Engineer: The target is an orphan protein from Shewanella, possibly just one domain of it: MRIFTLILLLTSFSSSAAFFGVHWGEDIDQYGELTKIDDYYKVVTNKLPEHILIAKQYELLQQPDNGLVKVSMISHEYSAFSDSFQHDYVALQDRLISNGFQTKEFRQSELSSYQCIFQGECVGMLWVGIDNDESMVVLEQKMNGRERSIIQLELKSHIFLSAN

The starting minibinder is: SLSPRELEDALYEALVEDYIAVHEALVESGFDFGGSPESEQEIMDGIFKVMKAAYKELFRRLQ

Predicted structure:
């Protein structure tokens, strides 16, 4: 009984790393001011423990009973004439792979000016990764509402995916 | 005078307007896009890449 109790307590203190230095199940109020959105609490911040230079903003979602379940990042807007957009996407993808996300699917099509301008389809490369905890990350090149190129990252815990 | 952000936005809008005009001129002239939407996209994306390079150089020179 003591051995099983100790094992249960040890597993109760284990936490699964998400990304950016936050962990699934945390209380997110340590990262900023809580707001309530439907069935979630949300924090919007421009800094996390493992901040990356391209990030303009992070969004953390918490369920009342499950803690942190989703992390989103939107990059700074890229210059229309910058060469760094593609490089920064690849660098972030490589960093995710190095942190244990394995490719589940991808779209290698670069952002098509024809599709964006004539068809309103303003998305570029997309990559989906899954880690050992069955959390899922989607990394995407797109244009925001001001027609500027951005990189968007959405990371969803297994708990979030099971409920949606 | 325009800020760098305002100059970039103005040049990008001009690029997009010119790109649309080039597409319209090609269609009106009966240009052969290869008979598929995918071929038209490849050609027009290539044209945009060339036009964007010219506007990028113009942006550099105006700063």
């Amino acid at each position: 009984m003591r051995i099983f109790t100790l094992i249960l307590l040890l597993t109760s203190f284990s936490s699964s790393a998400a990304f950016f230095g936050v962990h699934w199940g945390e209380d997110i109020d340590q990262y900023g001011e809580l707001t309530k959105i439907d069935d979630y609490y949300k924090v919007v911040t421009n800094k996390l423990p493992e901040h990356i230079l391209i990030a303009k903003q992070y969004e953390l979602l918490q369920q009342p009973d499950n803690g942190l379940v989703k992390v989103s990042m939107i990059s700074h807007e890229y210059s229309a004439f910058s060469d760094s957009f593609q490089h920064d996407y690849v660098a972030l993808q490589d960093r995710l792979i190095s942190n244990g996300f394995q490719t589940k699917e991808f779209r290698q099509s670069e952002l098509s000016s024809y599709q964006c301008i004539f068809q309103g389809e303003c998305v570029g490369m997309l990559w989906v990764g899954i880690d050992n905890d069955e959390s899922m990350v989607v990394l995407e090149q797109k244009m925001n509402g001001r027609e500027r190129s951005i990189i968007q990252l959405e990371l969803k815990s297994h708990i979030f995916l099971s409920a949606n | 005078s325009l800020s760098p952000r305002e100059l970039e936005d103005a040049l990008y809008e001009a690029l997009v307007e010119d790109y649309i005009a080039v597409h319209e001129a090609l269609v009106e002239s009966g240009f052969d896009f290869g008979g598929s939407p995918e071929s038209e996209q490849e050609i027009m994306d290539g044209i945009f890449k060339v036009m964007k390079a010219a506007y990028k150089e113009l942006f550099r020179r105006l700063q």

Analyst: All structures and effects here come from a prediction model, and real binding may differ.

Engineer: Rank p.Asp45Tyr against the starting design: which binds more strongly?

Analyst: The starting design, by a wide predicted margin. Asp45, in the binder's second helix, hydrogen-bonds to target Ser112 and the backbone of Ser113 and Tyr114. Tyrosine merely rests against Ser112, so its bulky ring probably cannot replace a compact carboxylate here.

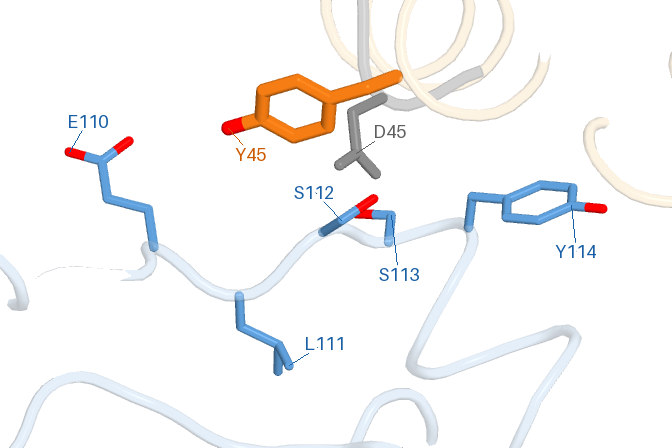
The p.Asp45Tyr substitution near target Ser112, Ser113 and Tyr114, with the old side chain gray, the new one orange and target residues blue. Dashes in these pictures mark polar contacts in a single prediction; the description keeps to bonds found in a majority of the models.

Engineer: What is p.Tyr19Phe + p.Ser39Ala + p.Gln41Arg likely to do to binding?

Analyst: Likely enhance it, so this mutant becomes the parent. In the first helix, Phe19 keeps tyrosine's packing on target Ile117 and Phe118 and adds Ser113 and Tyr114. In the second, Arg41 still lies against target Tyr114 and Gln115 but loses glutamine's hydrogen bond to Gln115, while position 39 makes no lasting contact either way. The binder also shifts, and no single substitution can take the credit.

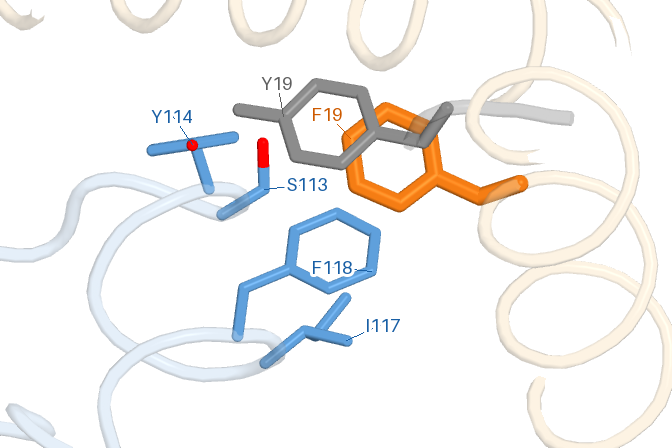
The p.Tyr19Phe substitution beside target Ser113, Tyr114, Ile117 and Phe118.

Engineer: Is p.Asp9Thr + p.Glu40Ile + p.Phe48Leu an upgrade?

Analyst: No, a large predicted downgrade. In the parent, Asp9 only grazes the target's Glu77–Ser79 loop, Glu40 hydrogen-bonds to target Tyr114, and Phe48, in the second helix, packs against target Phe81, Ser113 and Ile117. Losing that ring may matter, but the mutant cannot be placed reliably, leaving the cause uncertain.

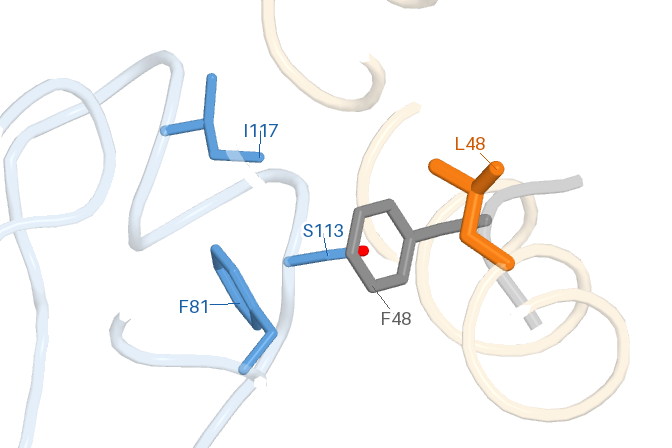
The p.Phe48Leu substitution, overlaid on the parent's pose, near target Phe81, Ser113 and Ile117.

Engineer: How does p.Phe19Ile + p.Met44Ile + p.Lys52Val stack up against the parent?

Analyst: Behind it in predicted binding. Ile19 keeps only target Phe118 from the patch phenylalanine covered. In the second helix, Ile44 retains target Tyr114 and adds Phe118, but Val52 loses lysine's hydrogen bond to the target's Phe81 backbone. The shorter side chains at 19 and 52 plausibly give up more than Ile44 gains.

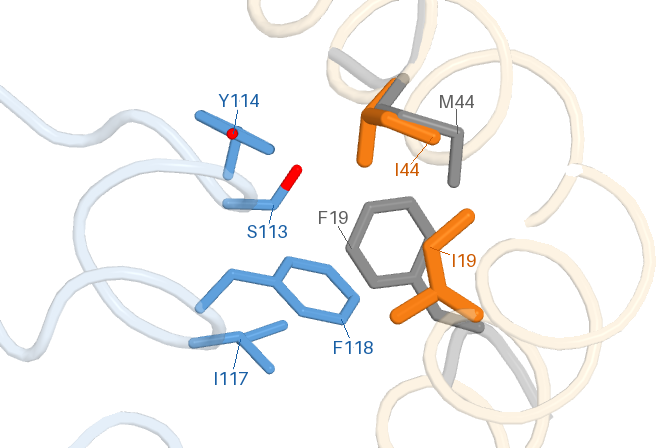
The p.Phe19Ile and p.Met44Ile substitutions near target Tyr114, Ile117 and Phe118.

Engineer: Which binds more strongly, p.Arg5Ser + p.Glu8Tyr + p.Asp45Thr or the parent?

Analyst: The parent is predicted to be far stronger, and the mutant has no dependable placement. Early in the parent's first helix, Arg5 touches target His76 and forms a salt bridge with Asp88, while Glu8 hydrogen-bonds to target Ser84. With Asp45 replaced too, polar anchors on both helices are probably disrupted together.

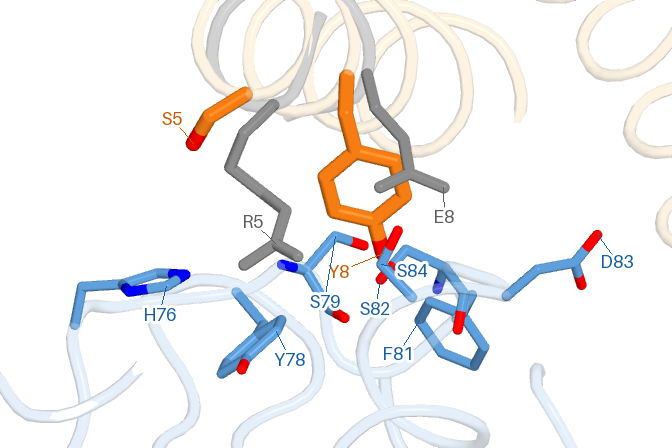
The p.Arg5Ser and p.Glu8Tyr substitutions, overlaid on the parent's pose, near target His76, Ser82 and Ser84.

Engineer: What should p.Asp45Glu do to binding?

Analyst: Likely diminish it sharply. Glutamate keeps the charge and the hydrogen bonds to target Ser112 and the Ser113–Tyr114 backbone, but misses the Ser113 side chain. The binder shifts, and its Glu8 loses contacts with target Ser82 and Ser84. The extra methylene probably makes the carboxylate fit only at a cost elsewhere.

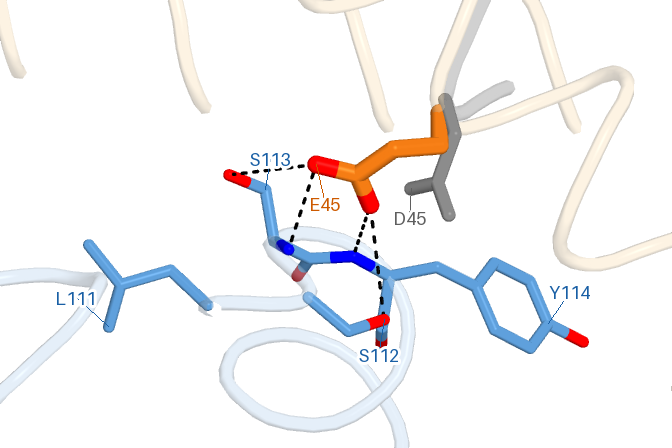
The p.Asp45Glu substitution beside target Ser112, Ser113 and Tyr114.

Engineer: Would p.Tyr12Met be an upgrade?

Analyst: Yes, a predicted upgrade, and it becomes the parent. Met12, in the first helix, packs against target Ser79, Phe81 and Ser82, just as tyrosine did. Nearby, binder Asp9 gains packing on target Tyr78, and binder Glu8 gains a hydrogen bond to the target's Asp83 backbone, despite approaching a like charge. A slimmer, flexible side chain may let the helix settle better against this loop.

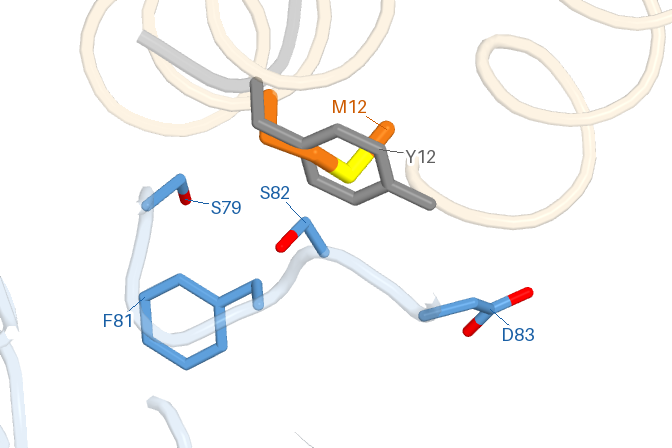
The p.Tyr12Met substitution against target Ser79, Phe81 and Ser82.

Engineer: Where does p.Arg5Met + p.Val16Glu + p.His23Val stand against the parent?

Analyst: Far behind in predicted binding. All three lie in the first helix. Met5 gives up arginine's packing on target His76 and Tyr78, while Val23 still touches target Phe118, as histidine did. Valine at 16 packed against target Phe81 and Ile117; glutamate loses Ile117 and hydrogen-bonds to Ser79. A charge on that hydrophobic patch may be costly, though it is not tested alone.

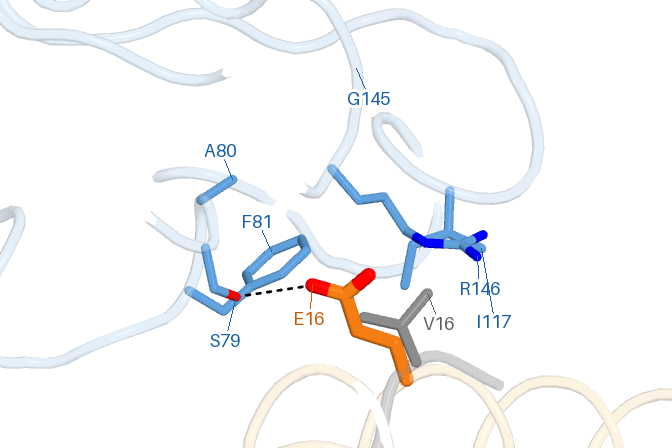
The p.Val16Glu substitution near target Ser79, Phe81 and Ile117.

Engineer: Rank p.Phe19Tyr + p.Arg41Lys + p.Lys49Pro against the parent.

Analyst: Their predicted binding looks equivalent, so the parent stays. Tyr19 keeps the ring against target Ile117 and Phe118 and adds a hydrogen bond to Ser113. Lys41 loses target Ser112 but keeps Tyr114 and Gln115. Position 49 has no persistent target contact either way, although proline generally strains a helix.

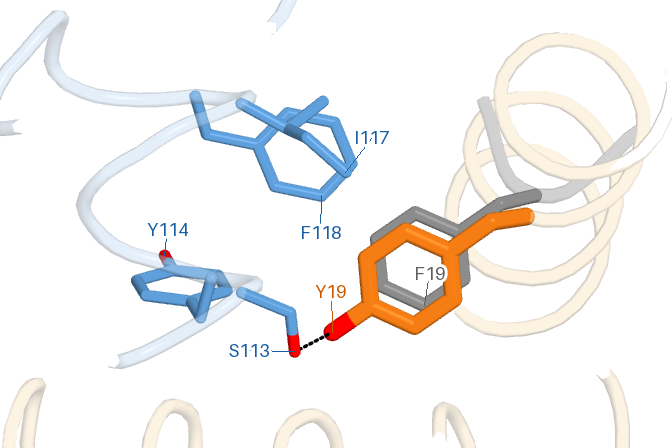
The p.Phe19Tyr substitution beside target Ser113, Ile117 and Phe118.

Engineer: What is the likely effect of p.Val16Met + p.Glu40Asp + p.Lys56Asn?

Analyst: Binding is expected to weaken. Met16 leaves target Phe81 and Ile117 for Arg146, perhaps being too long for valine's place. Asp40 still touches target Tyr114 but loses the hydrogen bond. Late in the second helix, Asn56 trades lysine's salt bridge with target Asp83 for a hydrogen bond, although binder Lys52 picks up that bridge.

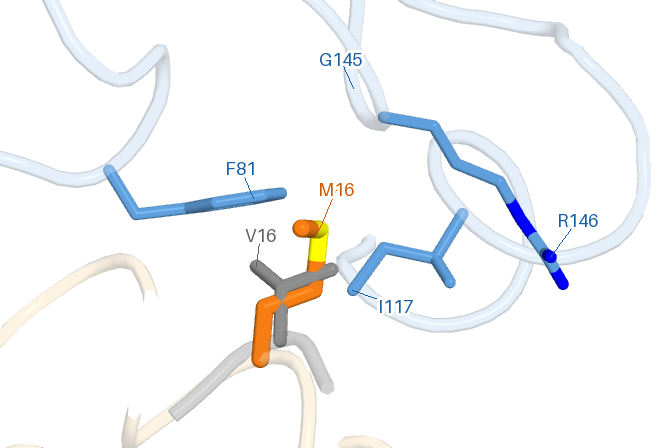
The p.Val16Met substitution near target Phe81, Ile117 and Arg146.

Engineer: Is p.Glu40Lys an upgrade?

Analyst: No, more of a predicted sidegrade, and it is not kept. Lys40, early in the second helix, loses the hydrogen bond to target Tyr114 but still packs against it. That suggests neither the bond nor the negative charge contributes much.

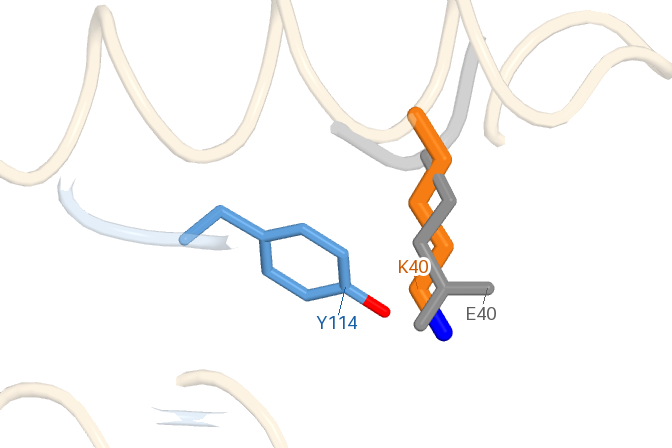
The p.Glu40Lys substitution beside target Tyr114.

Engineer: How does p.Glu8Asp + p.Phe48Leu + p.Lys52Ser compare with the parent?

Analyst: Its predicted binding falls far behind. Asp8 keeps hydrogen bonds to the target's Asp83–Ser84 backbone but misses the Ser84 side chain. Leu48 loses target Phe81 and Ile117, keeping only Ser113, and Ser52 loses the bond to the target's Phe81 backbone. Each replacement is smaller, so lost reach is a plausible shared cause.

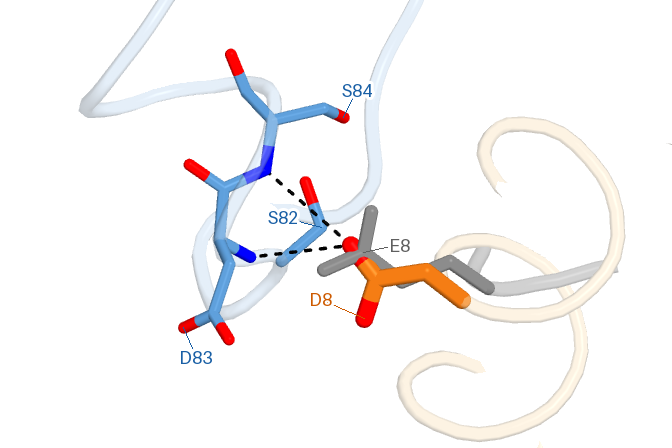
The p.Glu8Asp substitution beside target Ser82, Asp83 and Ser84.

Engineer: Which is the stronger binder, p.Arg41Lys alone or the parent?

Analyst: Neither; they are predicted to be equivalent, and arginine stays. Lysine lets go of target Ser112 but still lies along Tyr114 and Gln115. Either long, positively charged side chain seems adequate here.

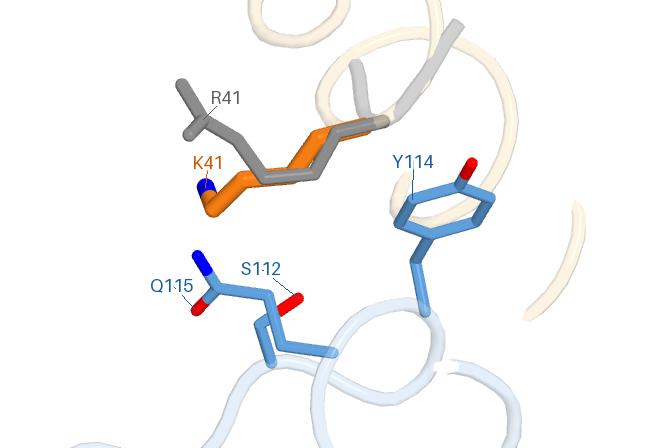
The p.Arg41Lys substitution near target Ser112, Tyr114 and Gln115.

Engineer: What might p.Asp45His do to binding?

Analyst: Likely reduce it greatly. Histidine only brushes target Ser113, and aspartate's hydrogen bonds along Ser112–Tyr114 disappear. Together with the tyrosine and glutamate results, this suggests the site needs both a carboxylate and a short side chain.

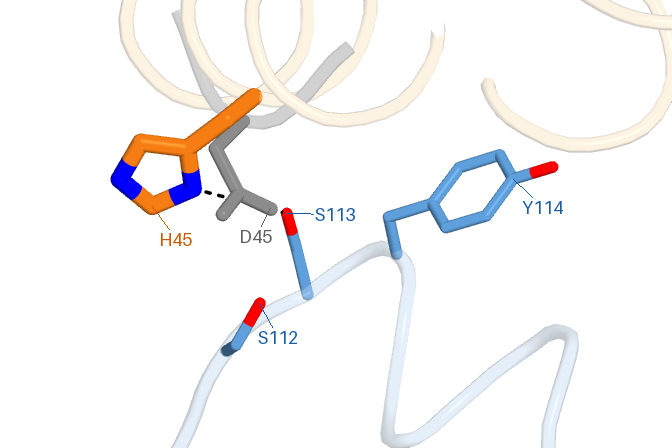
The p.Asp45His substitution near target Ser112, Ser113 and Tyr114.

Engineer: Does p.Ile20Met + p.Glu40Asp + p.Phe48Tyr count as an upgrade?

Analyst: No, a steep predicted downgrade, with no trustworthy bound arrangement. The parent's Ile20, in the first helix, packs against target Ile117 and Phe118. Methionine might fit poorly there, or Tyr48's hydroxyl might crowd target Phe81 and Ile117. Asp40 seems a less likely cause, since that position tolerates lysine, but the effects cannot be separated.

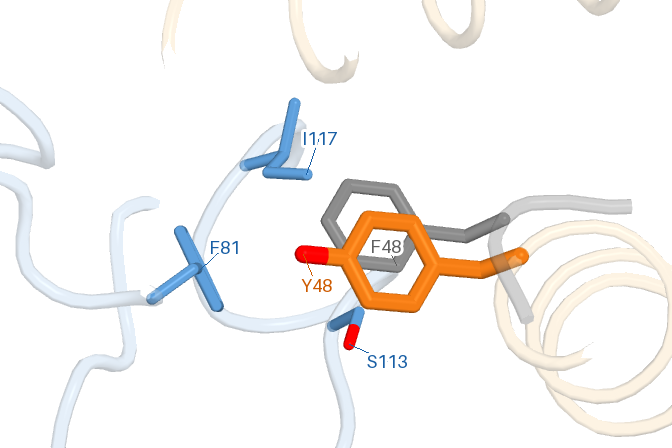
The p.Phe48Tyr substitution, overlaid on the parent's pose, near target Phe81, Ser113 and Ile117.

Engineer: How does p.Phe48Arg fare against the parent?

Analyst: Far behind on predicted binding. Arginine still touches target Phe81 and gains a hydrogen bond to Ser113, but loses Ile117. Binder Glu8 also loses its bonds to target Ser84. A flexible, charged side chain is probably a poor substitute for a nonpolar ring between these hydrophobic residues.

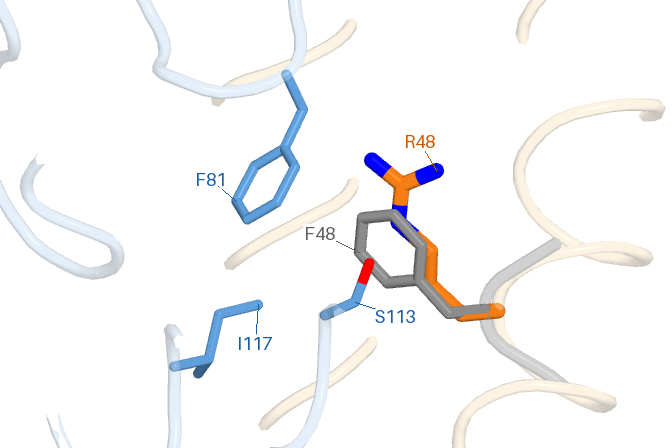
The p.Phe48Arg substitution near target Phe81, Ser113 and Ile117.

Engineer: Which design is best overall?

Analyst: The one carrying p.Tyr12Met + p.Tyr19Phe + p.Ser39Ala + p.Gln41Arg, which has a confidently modelled interface and is predicted to bind far better than the starting design: SLSPRELEDALMEALVEDFIAVHEALVESGFDFGGSPEAEREIMDGIFKVMKAAYKELFRRLQ

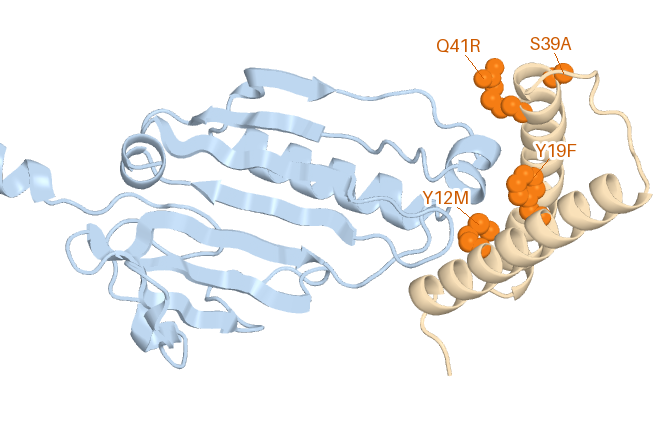
The final complex, with the target pale blue, the binder pale orange and side chains that differ from the start as orange spheres.

Engineer: What does this target want from a binder?

Analyst: The predictions most clearly favor aspartate at binder position 45, hydrogen-bonding to target Ser112–Tyr114, and phenylalanine at 48, against target Phe81 and Ile117. Methionine is preferred to tyrosine at 12, beside the target's Ser79–Ser82 loop.

Evidence from combined substitutions is less certain. It favors binder Val16, Ile20 and an aromatic ring at 19 over the hydrophobic patch of target Phe81, Ile117 and Phe118. It also supports keeping the binder's polar contacts: Glu8 with target Ser84, Lys52 with the target's Phe81 backbone, and Lys56 with target Asp83. Binder position 40 accepts glutamate or lysine, and 41 arginine or lysine.

The predictions argue against lengthening Asp45 or swapping it for a ring, putting charge on the hydrophobic patch, and shortening side chains that reach the target's Phe81–Ser84 stretch.